# Antibody Fv design against GroES

The target was the co-chaperonin GroES from Candidatus Zambryskibacteria. GroES proteins form the lid of the GroEL folding chamber.

Target sequence: MKKIIPIGERVLVRPFTEEDLKSKKASSGIILPDSVSKEKSAQGKVLSVGETKKVKVGDTVVFSKYSYDEIEMDGEELYLIKEENILAIIK

Starting Fv: VH: QVQLQQPGAELVKPGASVKLSCKASGYTSSFSLFHWVKQRPGHGLEWIGEIILVFGNTNYNEKIQKKATLTADKSSSTAFMQLSSLTSEDSAVYYCAREAGFSYLDVWGAGTTVTVSS VL: DILLTQSPAILSVSPGERVSFSCRASQSVIFFLHWYQQRTNGSPRLLIKYATDLQSGIPSRFSGSGSGTDFTLSINSVESEDIANYYCQQGLIRLWTFGSGTKLEIK

Co-folded model of the target and the binder:
């Protein structure tokens, strides 16, 4: 079984798809609305972590759309994100 | 379409281990998260942990991590949970379930009843 | 950890009545609250996802409402096949949790 282990203070994230969010508009949810960030942020689930200080596996995080690297495996996209570019942990 | 097949029952002695299987059929997704949920008789549902079938990455409920070890075999589309050092408190039905969207479980196996008795 | 408190523990109703199930979270889960039905000797079945969204294949007599900390599952006209335990589950916060359940009985 292959595992992806982020190096340094990086996290591996499965992003929320637009299909996950279609039924919920910013006015009805607490996920950061576009009017606050103007499409500069996204959300996702943390699948794996490197040497992070605050972010843990299983967390739901908000991150900058412009600060991740993409990994494609089996036709699916995952994001590698430095912890410093994680804007919030939804608690 | 997607179905999760679990064996119906396992009878084990105290102190032993058991490895439970959950075979997905009709499944094609690379990012499927499979979850394990425990239900003791007369009790509610308790989340054990999750595994990404393709990558093997896991996340556990810290209270029971020492009991359960999650593994997967991508080639057979099968998730496994090994429970070790069993006691009577581990007698329960153990469900596997598939996560869809974010955070909900849309397909459930029929569960495996584990009975720990001397 | 988020505690999900379901009340009452048992609901006893007559066929055709409207019934409501309560789930209260110890802190906000936004809309990441899902409802499941479990019949005797059965596995859980997803009814409502994201607090309000009816799962495909679930009868329209089921509905969900609420957000944040207070959530309600409703059946507008109970049928005999609805006899079951009902559980809420939150998936926002690490360490997913389930409510303690509400048993629906027919008088």
């Amino acid at each position: 079984m292959k595992k992806i282990i982020p190096i340094g203070e990086r996290v591996l994230v499965r992003p929320f798809t637009e299909e996950d969010l279609k039924s919920k508009k910013a006015s009805s949810g607490i996920i950061l609305p576009d009017s606050v960030s103007k499409e500069k942020s996204a959300q996702g689930k943390v699948l794996s972590v490197g040497e992070t200080k605050k972010v843990k596996v299983g967390d739901t995080v908000v991150f900058s759309k412009y600060s991740y690297d993409e990994i494609e495996m089996d036709g699916e996209e995952l994001y590698l994100i430095k912890e410093e570019n994680i804007l919030a942990i939804i608690k | 379409q997607v179905q999760l097949q679990q064996p119906g029952a396992e009878l084990v002695k105290p102190g032993a281990s058991v490895k439970l299987s959950c075979k997905a059929s009709g499944y094609t997704s690379s990012f499927s998260l499979f979850h394990w949920v425990k239900q003791r008789p007369g009790h509610g549902l308790e989340w054990i942990g999750e595994i990404i079938l393709v990558f093997g990455n896991t996340n556990y409920n810290e209270k029971i991590q020492k009991k359960a070890t999650l593994t997967a075999d991508k080639s057979s589309s099968t998730a496994f949970m090994q429970l070790s050092s069993l006691t009577s408190e581990d007698s329960a039905v153990y469900y596997c379930a598939r996560e869809a969207g974010f955070s909900y479980l849309d397909v459930w196996g029929a569960g495996t009843t584990v009975t720990v008795s001397s | 950890d988020i505690l999900l408190t379901q009340s009452p523990a048992i609901l006893s109703v007559s066929p055709g009545e409207r019934v409501s199930f309560s789930c209260r979270a110890s802190q906000s889960v936004i809309f990441f609250l899902h409802w499941y039905q479990q019949r005797t000797n059965g596995s859980p079945r997803l009814l409502i996802k994201y607090a309000t969204d009816l799962q495909s294949g679930i009868p329209s007599r089921f509905s969900g409402s609420g957000s944040g900390t207070d959530f309600t599952l409703s059946i507008n006209s109970v049928e005999s096949e609805d006899i079951a335990n009902y559980y809420c589950q939150q998936g926002l916060i690490r360490l997913w949790t389930f409510g303690s359940g509400t048993k629906l009985e027919i008088k």

The site covered strands bearing hydrophobic residues (L12, L47, M73, L78) and charged ones (R14, K45, E76), along with nearby loops containing F16, K24, V57 and I90. Antibody residues are marked HC (heavy chain) or LC (light chain), and unmarked residues belong to the target. Numbering runs sequentially along each chain.

All structures and mutational effects came from computation, not from experiment. Each mutant was built on and compared with the working design, the best one up to that point.

## Mutant 1

HC N59->G with LC Y50->L was predicted to be deleterious. HC N59 had only grazed V57 and G58, whereas LC Y50 had rested against K24 and made a backbone hydrogen bond with it. The mutant could not be placed reliably on the target. Losing the ring beside the lysine may have hurt, as may the flexibility of glycine.

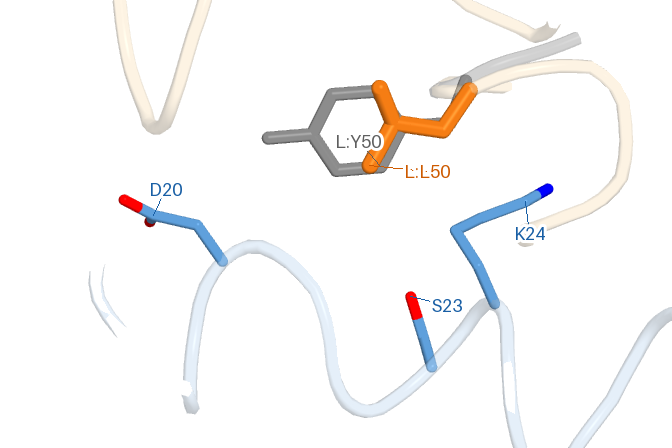
LC Y50->L near D20, S23 and K24, with the old side chain gray, the new one orange and target residues blue. Each close-up shows one of several predicted models, with close polar atoms joined by dashes; the text counts only contacts that most of the models share.

## Mutant 2

Combining HC F31->E, HC F55->Y, HC N59->L and LC F31->S was predicted to be deleterious. HC F31 had lain against E76 and L78, HC F55 against I4 and M73, and LC F31 against K24. No dependable binding mode emerged. All these phenylalanines became more polar, and a glutamate near E76 could have been repelled, but no single cause was isolated.

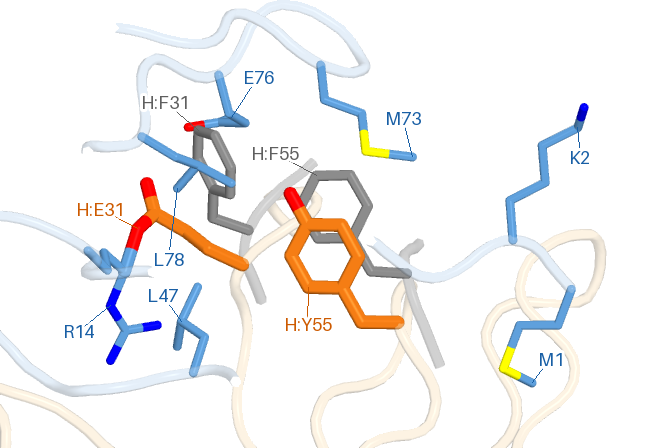
HC F55->Y and HC F31->E with M73, E76, L78 and L47.

## Mutant 3

The prediction for HC N57->E, LC F31->R, LC I93->L and LC R94->L together was deleterious. HC N57 had hydrogen bonded to the L47 backbone, and LC I93 had contacted I90 and K91. The mutant's position was uncertain. It removed the like-charge pairing of LC R94 with K56, but may have created another between LC R31 and K24.

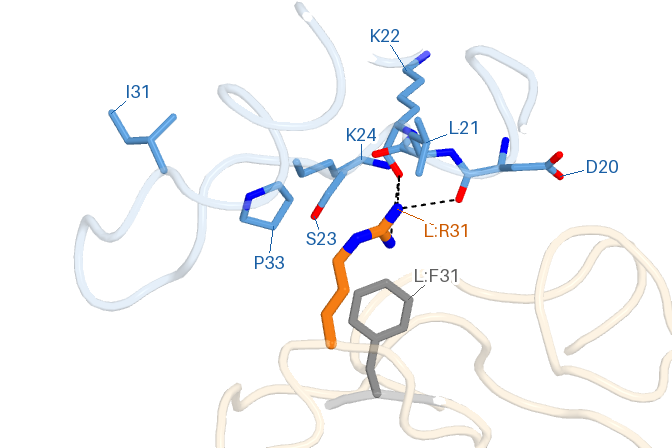
LC F31->R with D20, S23 and K24.

## Mutant 4

HC F31->E, HC F55->E, HC N57->G and LC F31->D were predicted to be deleterious as a set. Carboxylates replaced the rings that had covered L78, I4, M73 and K24, and the amide near the L47 backbone was removed. No trustworthy complex resulted. Burying charge against hydrophobic residues is costly, which plausibly contributed.

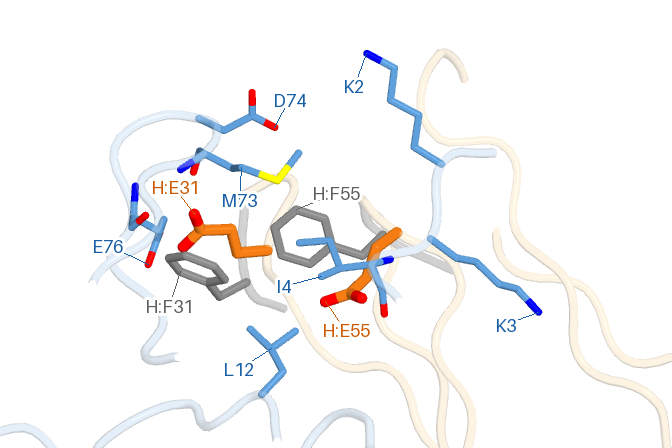
HC F31->E and HC F55->E, laid onto the working design's pose, with I4, M73 and E76.

## Mutant 5

Pairing HC H35->K with LC R94->Y was predicted to be deleterious. HC H35 had sat at the edge of K45, so a lysine there may have been repelled. Tyrosine took away the positive charge near K56, yet the mutant had no well-defined placement.

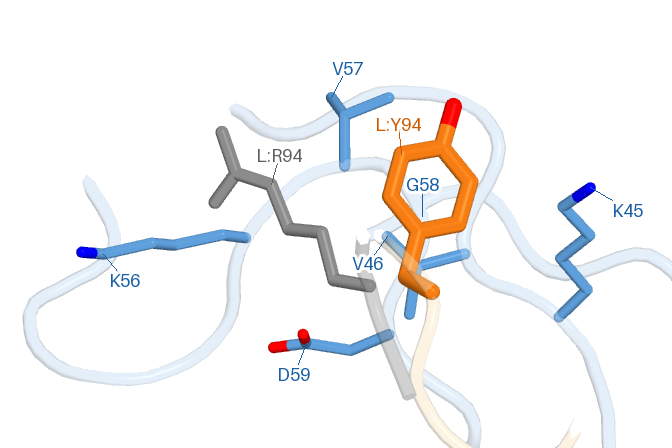
LC R94->Y, laid onto the working design's pose, with K56, V57, G58 and D59.

## Mutant 6

HC N57->D and LC R94->K were jointly predicted to be deleterious. Although both looked conservative, the modelled binding mode became unreliable. Aspartate lacks the hydrogen bond donor that HC N57 may have offered the L47 backbone. Lysine kept the charge near K56 but gave up arginine's flat guanidinium group.

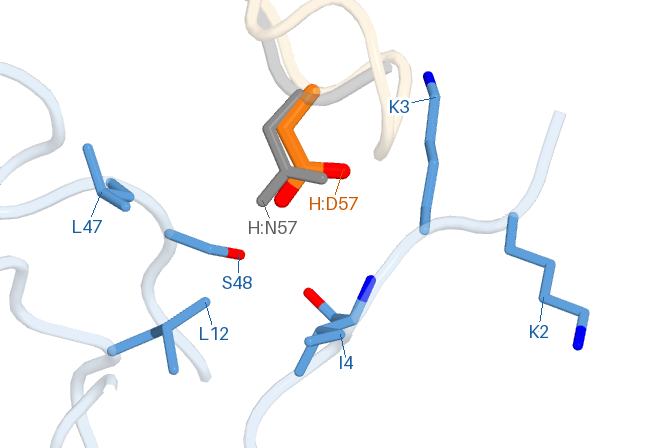
HC N57->D, laid onto the working design's pose, with L47 and S48.

## Mutant 7

HC A100->K was predicted to be neutral. Neither side chain made a lasting contact with the target, which probably explained the tolerance. Elsewhere, LC F31 gained contact with S28 and I30, while HC F102 lost contact with G44. The mutation was not kept.

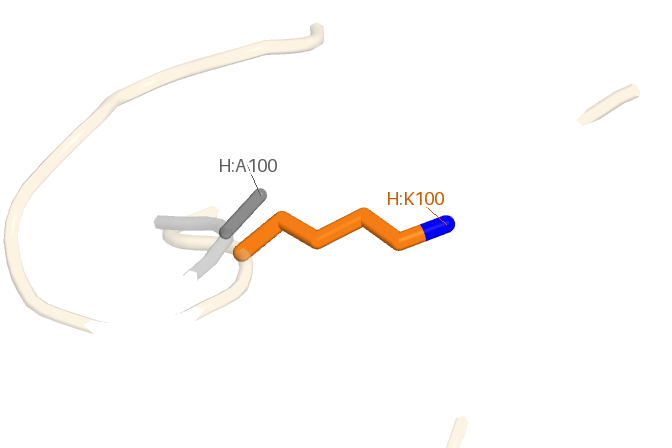
HC A100->K, with no target residue close enough to draw.

## Mutant 8

On its own, LC R94->W was predicted to be deleterious. It removed the positive charge near K56, but the mutant could not be positioned with confidence. Because leucine, tyrosine and lysine had also appeared here in deleterious mutants, arginine seemed to offer something that outweighed the apparent repulsion.

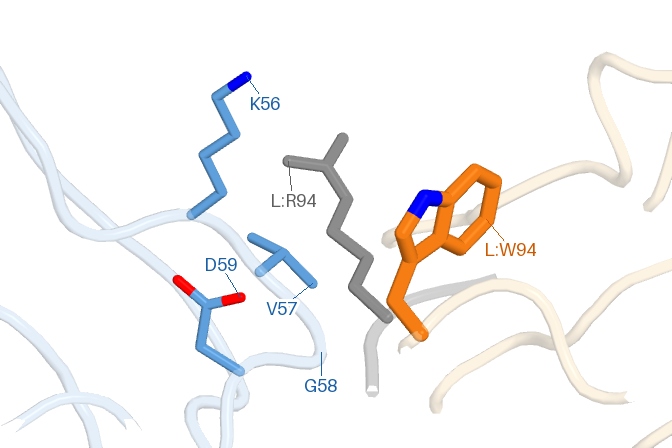
LC R94->W with K56, V57, G58 and D59.

## Mutant 9

The single mutation HC I52->R was predicted to be deleterious. Isoleucine had made a hydrophobic contact with L47, and with arginine no credible complex was obtained. A long, charged side chain probably suited neither the space nor the nonpolar surface. The starting Fv was still the working design.

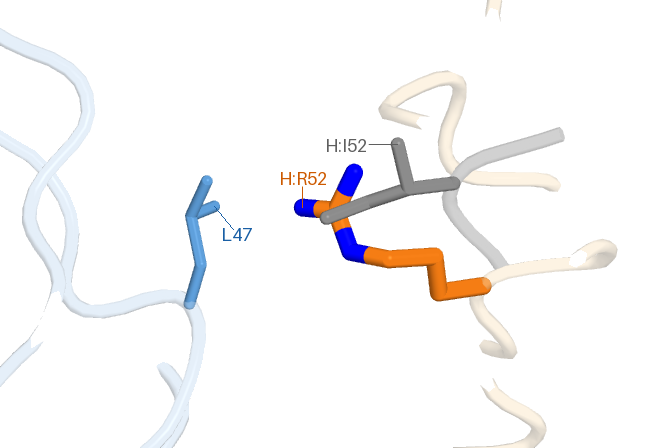
HC I52->R beside L47.

## Mutant 10

HC L33->I was predicted to be strongly beneficial. Both isomers lay against K45, and the hydrogen bond from HC S29 to E76 was lost, so the contacts did not explain the gain. Isoleucine branches closer to the backbone and may have steadied CDR-H1 or fitted the lysine's aliphatic stem better. This mutant became the working design.

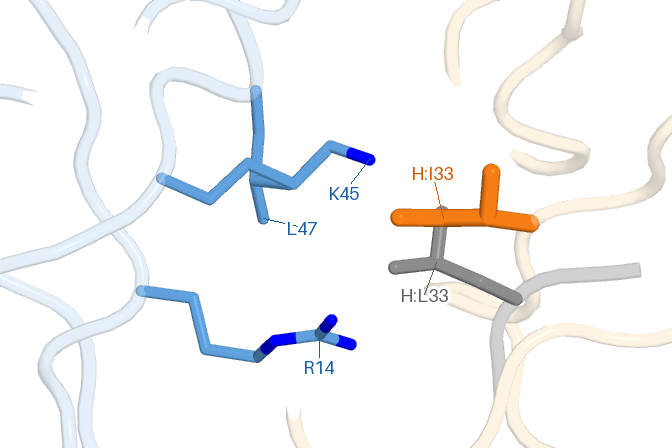
HC L33->I with R14, K45 and L47.

## Mutant 11

Together, HC F31->Y, HC G101->S, LC I30->T and LC R94->N were predicted to be deleterious. HC Y31 added hydrogen bonds to the K2 and I4 backbone and, through its own backbone, to R14. However, HC S101 lost the backbone hydrogen bond that glycine had made with R14, and LC T30 lost a marginal contact with I30.

In the working design, LC R94 had lain along K56, G58 and D59 and hydrogen bonded to the V57 backbone, which suggested why it was hard to replace. LC N94 only skimmed that stretch. Such losses may have outweighed the new bonds.

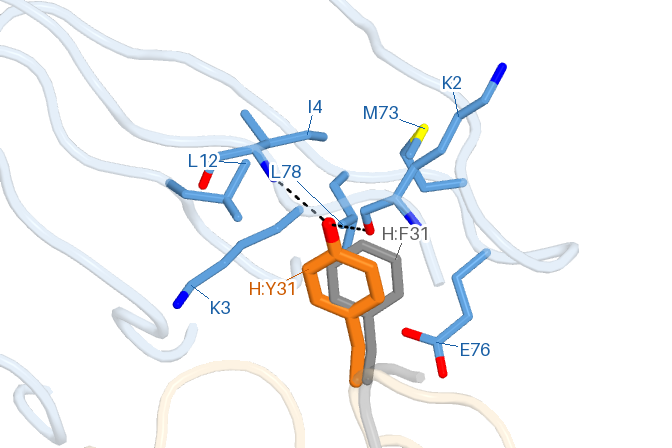
HC F31->Y with K2, I4, L12, M73 and L78.

## Mutant 12

HC I52->V with HC N57->T was predicted to be beneficial. The smaller valine still contacted L47. Threonine kept the hydrogen bond to the L47 backbone and the contact with V57, and now rested against S48 instead of hydrogen bonding to it. HC S29 regained its bond to E76. Compact, beta-branched residues may have fitted this strand more closely, though their contributions were not separated. Both were carried forward.

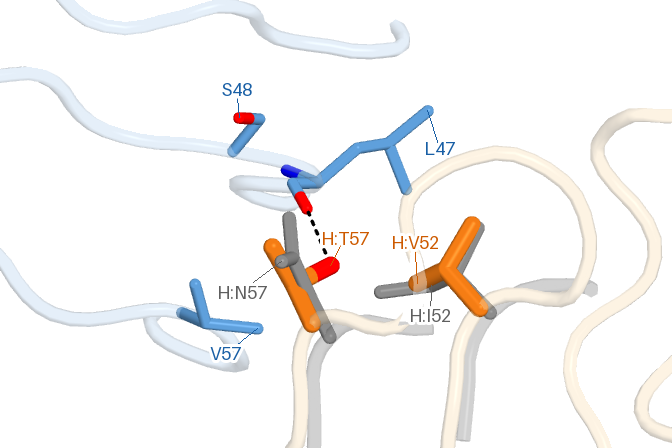
HC N57->T and HC I52->V with L47, S48 and V57.

## Mutant 13

The combination of HC I33->L, HC T57->S, HC E99->Q and LC L95->P was predicted to be strongly deleterious. HC E99 had formed salt bridges with R14 and K45, which neutral glutamine could not retain. The mutant also reversed the favorable isoleucine mutation, removed a methyl group near S48 and V57, and put proline into CDR-L3 at a position without steady target contact. Any of these could have contributed to the loss of a reliable binding mode.

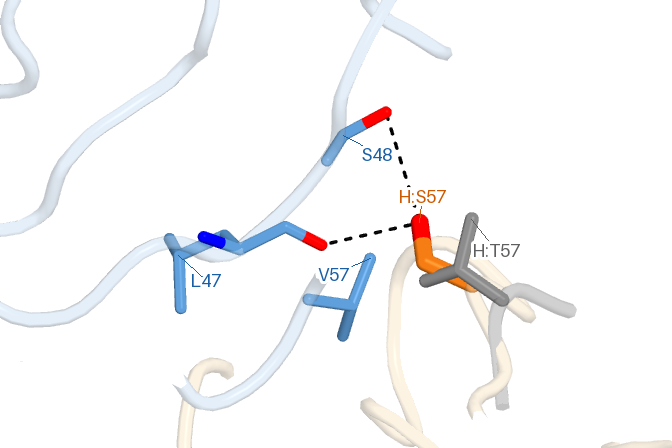
HC T57->S with L47, S48 and V57.

## Mutant 14

HC F31->I, LC F31->I, LC T52->D and LC I93->T were predicted to be beneficial in combination. HC I31 kept the contacts with M73, E76 and L78, so these did not require a ring. HC V54 and HC F55 gained contact with M73, and HC S30 made a backbone hydrogen bond with D74.

LC D52 replaced a hydrogen bond to K24 with a salt bridge, while LC D53 lost its own bridge to that lysine. LC I31 scarcely reached K24, and LC T93 kept K91 but lost I90. A closer fit around M73 was one possible reason for the gain. The whole set entered the working design.

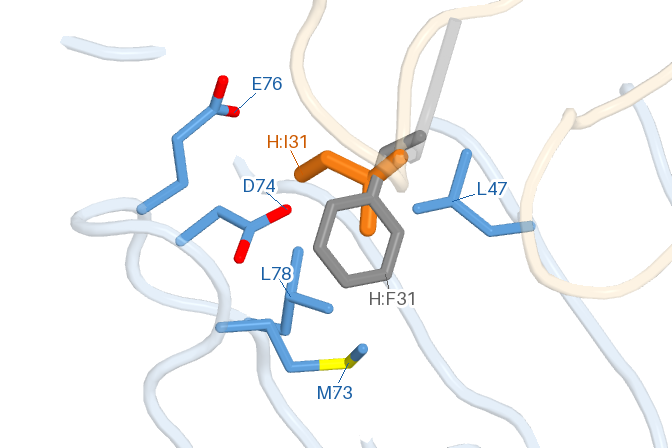
HC F31->I with M73, D74, E76 and L78.

## Mutant 15

For HC T28->I, the predicted effect was neutral. Neither residue engaged the target consistently, so the added hydrophobic surface presumably had nothing to cover. The working design was unchanged.

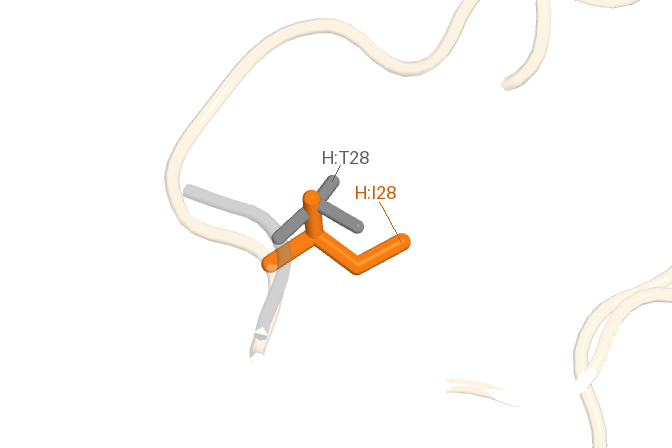
HC T28->I, with no target residue near enough to show.

## Mutant 16

Introducing HC T57->I, HC G101->P, LC K49->N and LC Y50->W was predicted to be deleterious. HC I57 still touched S48 and V57 but had no hydroxyl to bond with the L47 backbone. HC P101, lacking a backbone NH, lost the hydrogen bond to R14. LC W50 lay against D20 and K24 but lost tyrosine's hydrogen bond to D20, and LC N49 gave up a faint contact with K24. New contacts elsewhere, including a backbone bond from HC I31 to R14, apparently did not compensate.

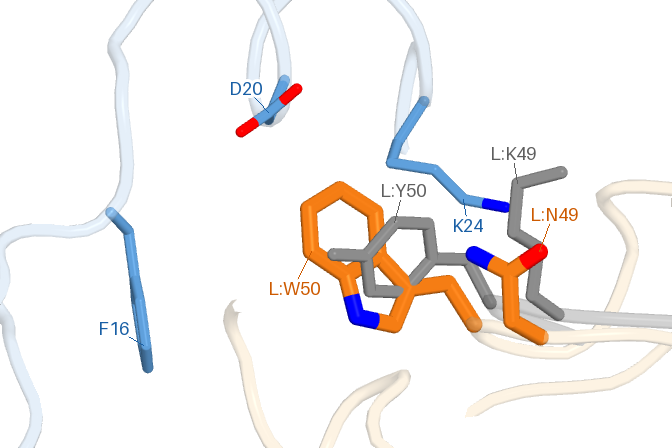
LC Y50->W and LC K49->N with F16, D20 and K24.

## Mutant 17

HC V54->P, HC T58->I, LC G91->A and LC L92->F were collectively predicted to be deleterious. HC P54 kept M73 and reached M1, but neighboring HC F55 lost K3 and S48, perhaps because proline reshaped the loop. LC F92 still met I90 but lost the backbone hydrogen bond to T60. The backbone bond from HC S30 to D74 also disappeared, although LC R94 gained a salt bridge with D59. HC I58 and LC A91 remained peripheral. The mutant was not kept.

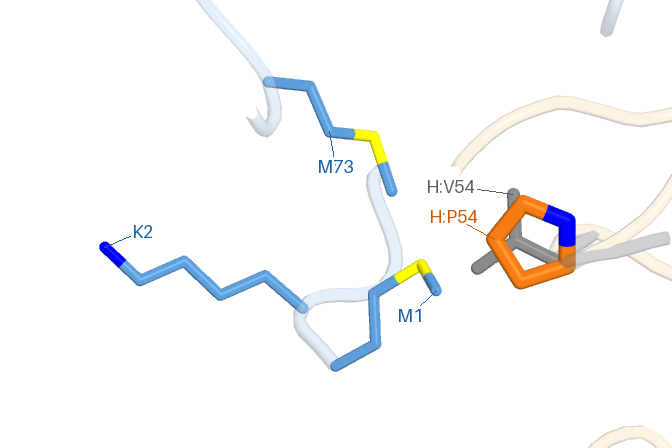
HC V54->P with M1, K2 and M73.

## Final design

Mutant 14 was the best design overall, with a confidently modelled interface predicted to be far better than the starting one. It carried HC F31->I, HC L33->I, HC I52->V, HC N57->T, LC F31->I, LC T52->D and LC I93->T.

Final Fv: VH: QVQLQQPGAELVKPGASVKLSCKASGYTSSISIFHWVKQRPGHGLEWIGEIVLVFGTTNYNEKIQKKATLTADKSSSTAFMQLSSLTSEDSAVYYCAREAGFSYLDVWGAGTTVTVSS VL: DILLTQSPAILSVSPGERVSFSCRASQSVIIFLHWYQQRTNGSPRLLIKYADDLQSGIPSRFSGSGSGTDFTLSINSVESEDIANYYCQQGLTRLWTFGSGTKLEIK

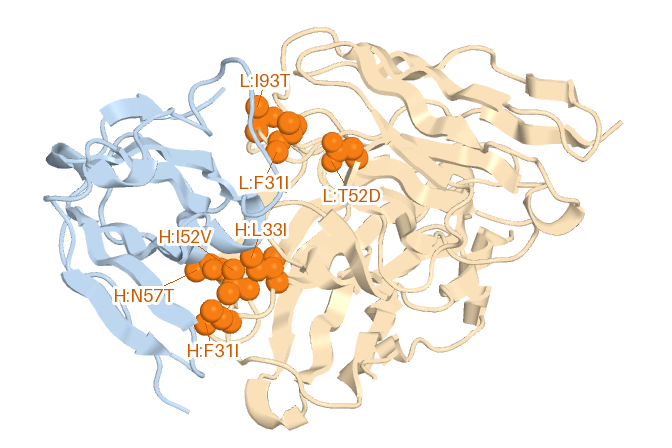
The final complex, with the target pale blue, the Fv pale orange and side chains differing from the start as orange spheres.

## What the target wanted from a binder

The predictions favored compact, branched side chains over the strands: HC I33 against K45 and L47, HC V52 against L47, and HC I31 against M73 and L78. HC T57 combined that shape with a hydroxyl for the L47 backbone. Of these choices, only HC I33 was tested alone. Aromatic rings covered further surface, with HC F55 across I4, L12 and M73, and HC F102 and LC F32 against F16.

Acidic residues matched the target's basic ones: HC E50 with K45, HC E99 with R14 and K45, and LC D52 with K24. The favored designs also retained HC G101 for backbone bonding to R14, LC Y50 for D20, LC L92 for T60 and I90, and LC R94 along K56 to D59.

The clearest mutations to avoid were HC I52->R and LC R94->W, each predicted to be deleterious alone. Evidence from combinations also argued against acids at HC 31, 55 and 57, neutralizing HC E99, and replacing HC G101. Mutations at HC 28 and HC 100, which lacked steady target contact, brought no predicted benefit.